A nanobody against an Aureimonas XRE family transcriptional regulator

The starting design was a 113-residue nanobody (VHH), modelled with its CDR2, its CDR3 and part of its framework against a largely helical surface of an XRE family transcriptional regulator from Aureimonas. All structures and binding effects described here were computed, not measured. Numbering is sequential along each chain and follows no antibody scheme.

Target sequence: MRTKKGKQFPKTGSMFPRGSSSNGGAPLLARLVAEALREHFATKPHAVKTVMAWTEASDRTVKNWFAGTHEPNGTNLIALARHSDHVFQLFLSLTRHDPDITDQLIGLRTQLGATILMIDGLLSSQD

Starting design: EVQLVESGGGVVQPGGSLRLSCVASRIDVRSIIMAWYRQTPGNQRDWLATIYFPGGGNYADSVKGRFTVSRDNAKNTVYLQMNSLRPEDTALYYCRDKIGDYWGQGTLVTVSS

Backbone model:
């Protein structure tokens, strides 16, 4: 096995201008959807086959979405958001309407969920 | 120009906790999608967590249950709360604006006894 020597952490404070994007100017939505899909499926097998089943899109089309080279159309974006919380949350962020109210509601929903789990735990500890 | 500045890195023992901060300037943290990554020498940056608007976060399996992202709109700051730290969490940690594709400079976290 080859031993790598002398590798160091990258320099702190490095910045790279946006104008040198590795996608060659691909649309912003294509990149964001690709990243959301890759985050959704990070360690999961059969990502392409699963997304084909969600959308009825071809193997080639789905691979292009994962590569970030093509935008899904509206119908496919809806299907992706229906099945992927990563894509759904991306869509909500991009279509934001009232951030203060929505933040409060999300926070409340999270608190209620934690409370429900606590209650369920107490109930399950009884005969 | 948009600028992201990470802070809060340092040395901590296994099992310890740290909170990283990412202060944004010239952009509202409510208007962007922020993510945290880490990088060890010789490796690519690994995605850790994303905080979306209106809220909620998604996490990589390696950190789920130990790390939490949050946002403080008044301070224009995003946080990464790291609990139950392990030696393999030793890395340079970055925040990123995913929409604008801006990165911070990184803050070093070292977990060792």
């Amino acid at each position: 096995m080859r031993t790598k020597k002398g590798k160091q952490f990258p320099k702190t404070g490095s910045m790279f201008p946006r104008g040198s994007s590795s996608n060659g100017g691909a649309p912003l939505l294509a990149r964001l959807v690709a990243e959301a899909l890759r985050e959704h499926f990070a360690t999961k097998p059969h990502a392409v086959k699963t997304v084909m089943a969600w959308t009825e899109a071809s193997d080639r089309t789905v691979k292009n979405w994962f590569a970030g080279t093509h935008e899904p159309n509206g119908t496919n974006l809806i299907a992706l958001a229906r099945h992927s919380d990563h894509v759904f949350q991306l869509f909500l962020s991009l279509t934001r309407h009232d951030p203060d109210i929505t933040d409060q509601l999300i926070g409340l929903r999270t608190q209620l969920g934690a409370t429900i789990l606590m209650i369920d735990g107490l109930l399950s500890s009884q005969d | 120009e948009v600028q992201l500045v990470e802070s809060g890195g340092g040395v901590v023992q296994p099992g310890g906790s740290l909170r990283l901060s990412c202060v944004a300037s010239r952009i509202d943290v409510r208007s962007i999608i922020m993510a945290w990554y880490r990088q060890t020498p010789g490796n690519q940056r690994d995605w850790l967590a994303t905080i979306y608007f209106p809220g909620g976060g998604n996490y990589a399996d390696s950190v789920k249950g130990r790390f939490t992202v949050s946002r403080d709109n008044a301070k224009n700051t995003v946080y990464l709360q790291m609990n139950s730290l392990r030696p393999e969490d030793t890395a340079l940690y970055y925040c990123r604006d995913k929409i604008g594709d801006y990165w911070g400079q990184g803050t070093l976290v070292t977990v060792s006894s």

In CDR3, binder Arg96 formed a salt bridge with target Glu35, and binder Lys98 with target Glu35 and Glu39. Binder Lys98, Ile99 and Asp101 also met target Arg31. In CDR2, Tyr52, Phe53, Pro54 and Asn58 covered the target's surface from His86 to Pro99, while Thr50 hydrogen-bonded to target Glu39. Framework Trp47 lay against target Glu39 and His86. At the edge, binder Arg30 paired with target Asp100, and binder Arg71 and Asn73 with target Asp103. Each trial mutated the template, meaning the best design so far, and was compared with it.

In trial 1, the Ser31Asn variant looked like neither a better nor a worse binder than the template in the prediction. Ser31, in CDR1, had only grazed target Arg96, whereas the longer asparagine hydrogen-bonded to it. The binder shifted and its Asn73 lost the hydrogen bond to target Asp103, which may have offset the gain. The mutation was not kept.

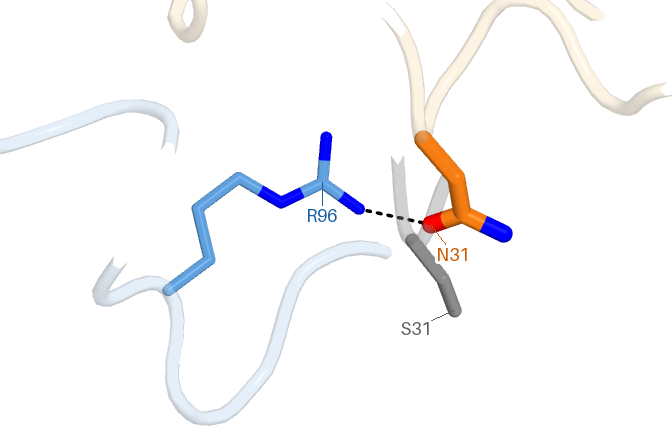
Ser31Asn beside target Arg96, with the old side chain in gray, the new one in orange and the target in blue. Dashes in these pictures mark polar contacts in a single prediction; the description keeps to bonds found in a majority of the models.

Under Phe53Met, in trial 2, predicted affinity held steady. Methionine kept this CDR2 position's backbone hydrogen bond and packing with target Ser93 but lost the ring's contacts with target Arg96 and Pro99. In the shifted pose, binder Pro54 reached target Arg96, perhaps compensating, and binder Arg30 lost its salt bridge. The template was unchanged.

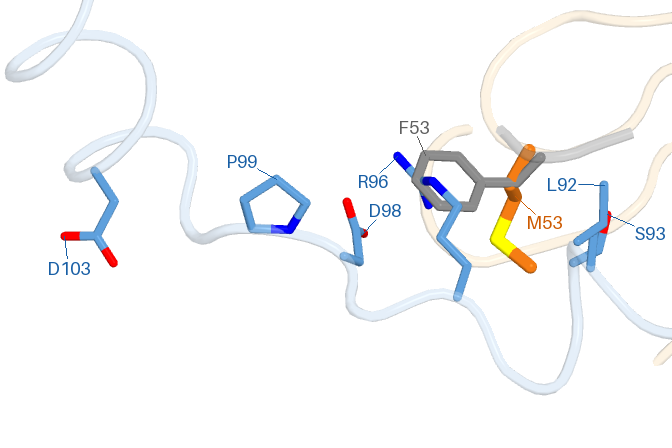
Phe53Met with nearby target residues, including Ser93, Arg96 and Pro99.

In trial 3, Ser31Arg+Ile99Gly weakened predicted binding and was discarded. The new arginine found no stable partner, Gly99 kept the backbone hydrogen bond to target Arg31, and binder Asn73 lost its bond as the pose moved. A positive charge near target Arg96 or a more flexible CDR3 could have been responsible, but the trial did not separate the mutations.

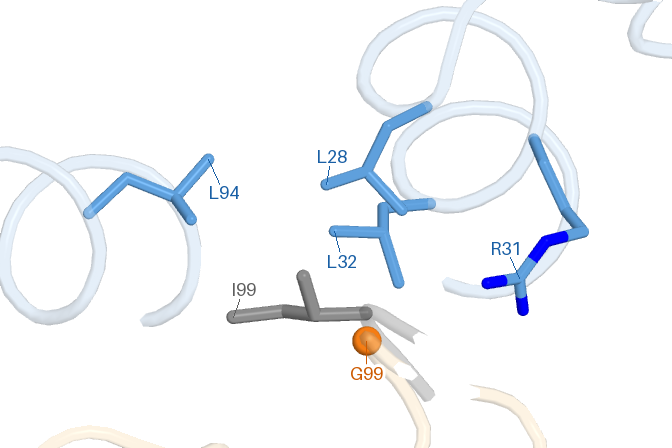
Ile99Gly near target Leu28, Arg31, Leu32 and Leu94.

Of the template and the Phe53Tyr variant in trial 4, neither was predicted to be the better binder. Tyrosine kept the contacts with target Ser93 and Arg96 and lost the one with Pro99. Its added hydroxyl found no hydrogen-bond partner, so it apparently offered nothing over phenylalanine, which stayed.

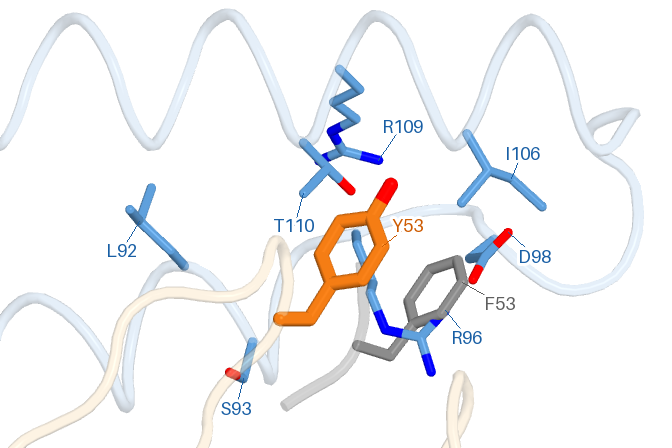
Phe53Tyr with nearby target residues, including Leu92, Ser93 and Arg96.

When Ser31Lys was introduced in trial 5, modelled binding was essentially unchanged. Lysine made no lasting contact where serine had brushed target Arg96, and a shift brought binder Arg45 against target Phe16. A positive charge at position 31 therefore seemed tolerable in itself. The template retained serine.

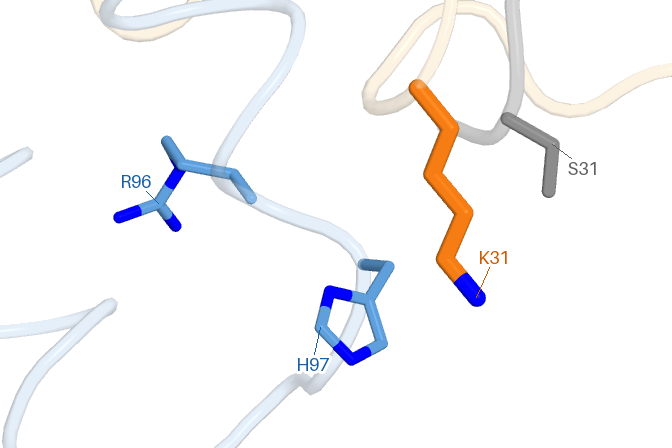
Ser31Lys near target Arg96 and His97.

In trial 6, the Tyr52Ala variant was predicted to bind about as well as the template and was not adopted. Tyr52 had rested on target Gln89 and Leu90, while alanine reached only Gln89. The binder resettled, with its Ile33 gaining target Leu94 and its Thr50 losing the hydrogen bond to target Glu39. Neither the ring nor that bond appeared essential.

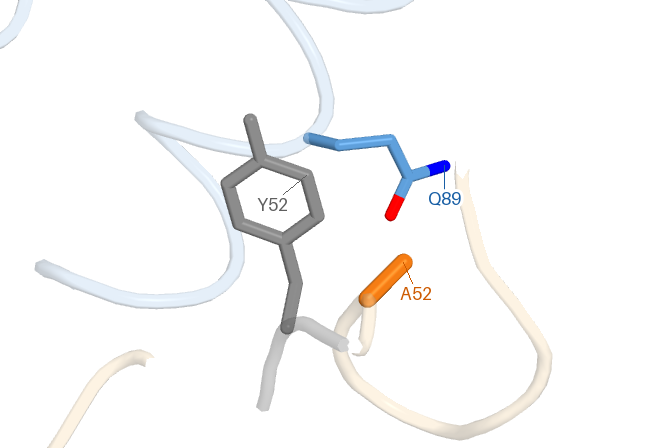
Tyr52Ala beside target Gln89, with the old binder laid onto the new pose.

Under Thr50Lys+Tyr52Phe, in trial 7, predicted affinity fell sharply, and the pair was dropped. No reliable pose emerged, so new contacts could not be read. Lysine might have been expected to suit target Glu39, but its long chain may not have fitted where threonine did. The earlier tolerance of alanine at position 52 pointed toward Lys50 as the cause, although it was never tested alone.

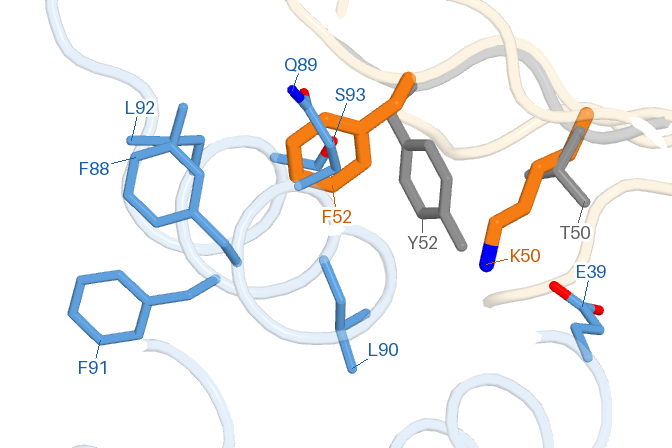
Thr50Lys+Tyr52Phe laid onto the earlier design's pose, near target residues including Glu39, Gln89 and Leu90.

In trial 8, Ile99Val left predicted binding about the same and was not kept. The hydrogen bond from this CDR3 position to target Arg31 used the backbone, and it survived the shorter side chain. Binder Arg30 and Asn73 lost their links to target Asp100 and Asp103, suggesting that these edge contacts contributed little.

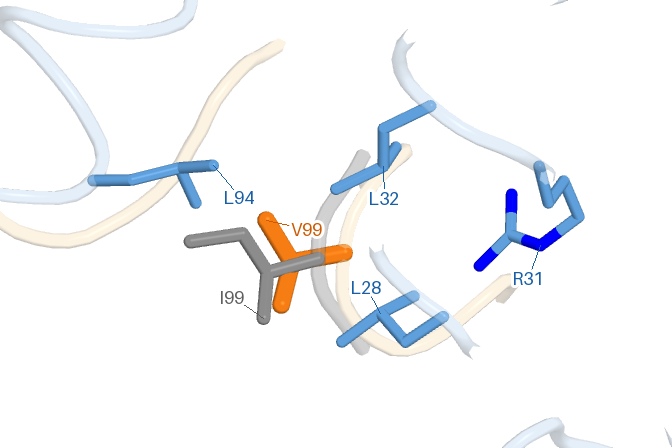
Ile99Val near target Leu28, Arg31, Leu32 and Leu94.

Of the template and the Arg96Pro variant in trial 9, the better predicted binder was the template, by a wide margin. Binder Arg96 had paired with target Glu35, despite lying near the like charge of target Arg31. Proline made no stable contact, and a new hydrogen bond from binder Asn58 to target Gln89 in the shifted pose did not make up for it. The lost salt bridge was a likely cause, though proline may also have distorted the base of CDR3.

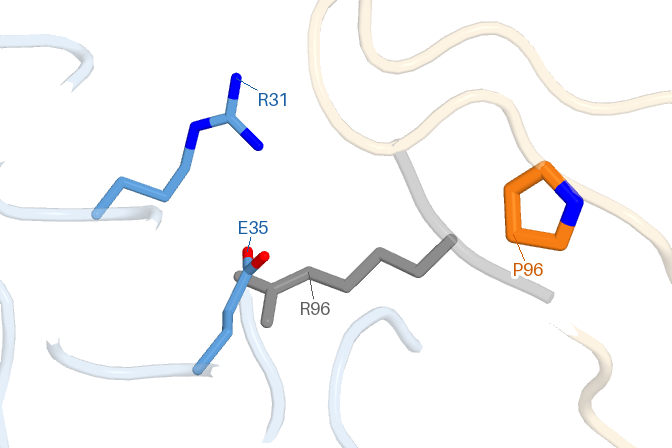
Binder Arg96Pro near target Arg31 and Glu35.

When Asn58Gln+Ile99Gln was introduced in trial 10, predicted binding barely changed. Gln58 added a hydrogen bond to the existing packing on target His86. Gln99 kept the backbone bond to target Arg31 and reached target Leu94. The pose moved, and binder Arg30 and Asn73 again lost their contacts. The new interactions brought no net benefit, and the template stood.

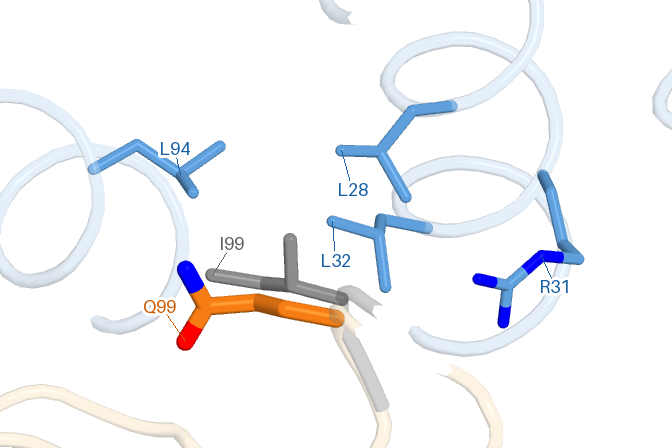
Ile99Gln near target Leu28, Arg31, Leu32 and Leu94.

In trial 11, the Lys98Glu variant looked like a far worse binder than the template in the prediction and was discarded. Lys98 had packed along target Glu35 and formed salt bridges with Glu35 and Glu39. The variant had no reliable pose, plausibly because an acidic side chain facing these glutamates turned attraction into repulsion.

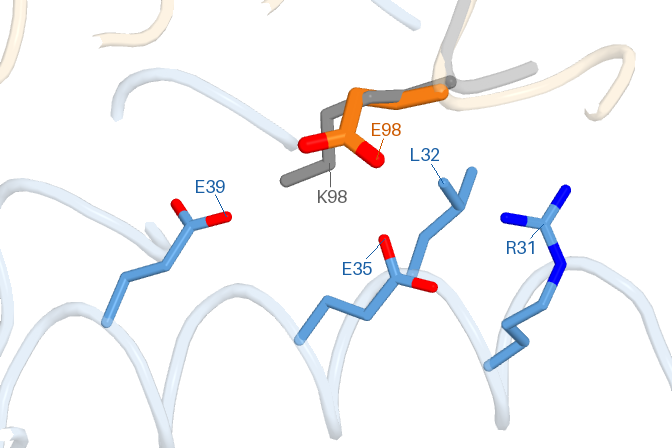
Lys98Glu laid onto the earlier design's pose, near target Arg31, Leu32, Glu35 and Glu39.

Under Phe53Ile, in trial 12, predicted affinity rose, and the variant became the template. Isoleucine kept the contacts with target Ser93 and Arg96 but not Pro99. As the binder shifted, its Asn58 gained a hydrogen bond to target Asp85, while its Arg30, Thr50 and Asn73 lost their polar contacts. Methionine and tyrosine had also given up Pro99 without benefit, so the compact, branched shape of isoleucine may have seated CDR2 better. The contacts alone did not settle this.

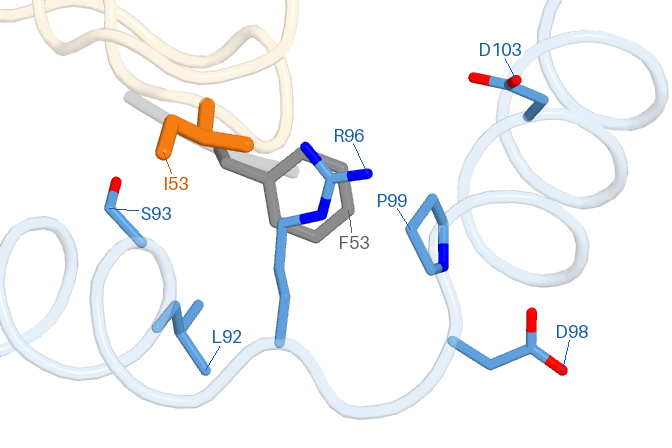
Phe53Ile with nearby target residues, including Leu92, Ser93 and Arg96.

In trial 13, Gly57Thr+Gly100Asn strengthened predicted binding, and both mutations were carried forward. Neither glycine had made a steady contact. In the adjusted pose, Thr57 in CDR2 just reached target Asp85, and Asn100 in CDR3 still had no partner. So little new contact did not explain the gain, although replacing glycine can steady a loop.

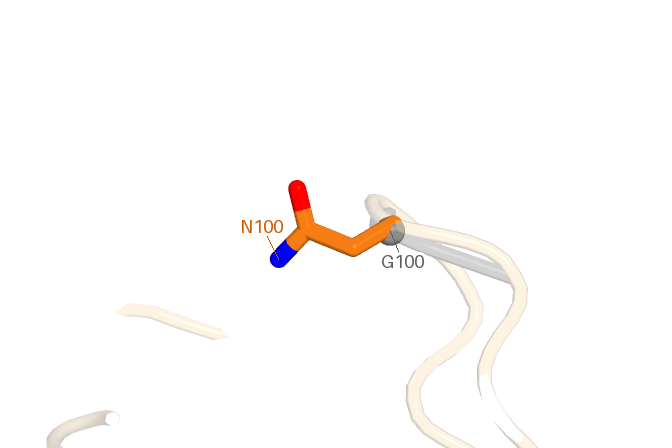
Gly100Asn, with the old binder laid onto the new pose and no target residue close enough to be drawn.

Of the new template and the Asp28Leu+Lys98Glu variant in trial 14, the template was predicted to be much the better binder. Leu28, in CDR1, grazed target Gln104, where aspartate had made no steady contact. Glu98 kept the backbone bond to target Arg31 in a shifted pose, but faced the like charges of target Glu35 and Glu39. Since Lys98Glu alone had been so damaging in trial 11, charge reversal was the probable cause.

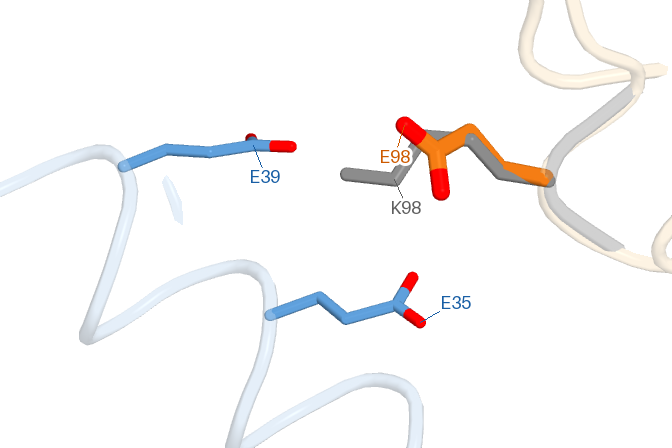
Lys98Glu near target Glu35 and Glu39, with the old binder laid onto the new pose.

When Gly56His+Thr57Asp was introduced in trial 15, predicted binding was weakened, and the pair was not kept. His56 packed against target Gln89, which glycine had hardly reached, while Asp57 lost threonine's light touch on target Asp85. Binder Arg30 regained its salt bridge, and binder Trp47 and Thr50 hydrogen-bonded to target Glu39. However, binder Ile53 lost its backbone bond to target Ser93, and binder Pro54 left target Leu92 and Ser93. Either the bulk of histidine or an acid near target Asp85 could have displaced the loop.

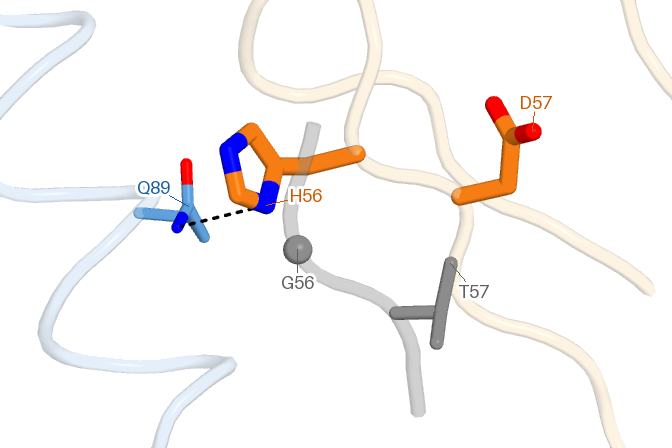
Gly56His+Thr57Asp beside target Gln89.

In trial 16, the Asn100Gly variant was predicted to bind no better and no worse than the template, which kept asparagine. The pose shifted, but neither residue made steady contact with the target. Because this reversion left Thr57 in place, it suggested that Gly57Thr had supplied most of the gain in trial 13.

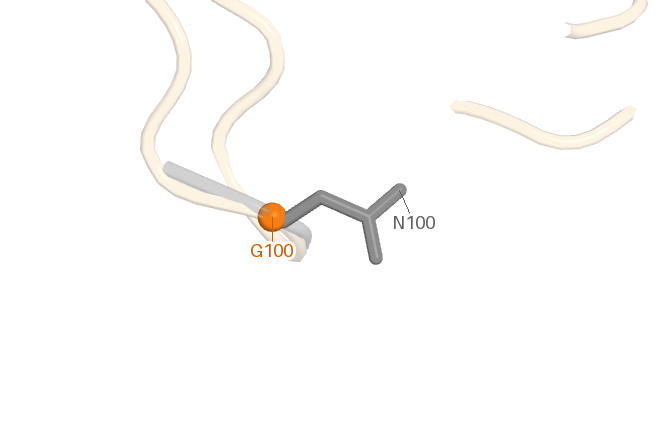
Asn100Gly, with the old binder laid onto the new pose and no target residue close enough to be drawn.

The best design overall was that of trial 13, carrying Phe53Ile+Gly57Thr+Gly100Asn. It was predicted to bind far better than the starting design, and its interface was modelled with confidence.

Final design: EVQLVESGGGVVQPGGSLRLSCVASRIDVRSIIMAWYRQTPGNQRDWLATIYIPGGTNYADSVKGRFTVSRDNAKNTVYLQMNSLRPEDTALYYCRDKINDYWGQGTLVTVSS

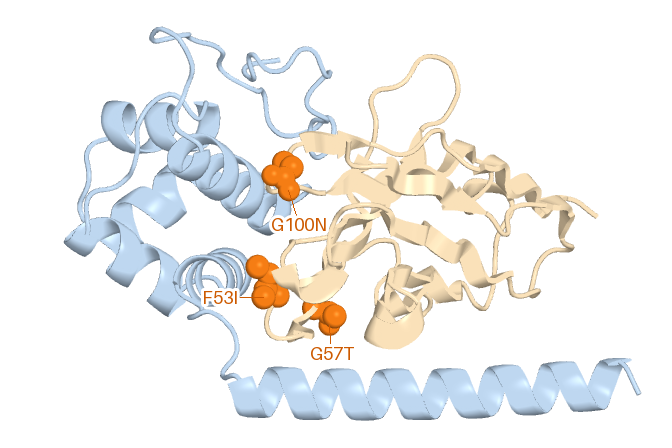
The whole final complex, with the target in pale blue, the binder in pale orange and the side chains that differ from the start as orange spheres.

Against this target, the predictions favored positive side chains at binder positions 96 and 98, with arginine facing target Glu35 and lysine facing Glu35 and Glu39. They also favored a CDR2 seated on the target's helical surface from Asp85 to Ser93. There, the branched, nonpolar Ile53 held target Ser93, Pro54 lay on target Leu92 and Ser93, and the small, neutral Thr57 and Asn58 sat by target Asp85. Binder Ile33, Trp47 and Asp101 remained in the interface but were not varied.

Binder positions 31, 52, 99 and 100 tolerated some substitution, and extra hydrogen bonds or edge salt bridges did not reliably improve predicted binding. The predictions argued most strongly against an acid at position 98, proline at position 96 and Thr50Lys+Tyr52Phe. They also disfavored Ser31Arg+Ile99Gly and Gly56His+Thr57Asp, the latter of which loosened the hold of CDR2 on target Leu92 and Ser93.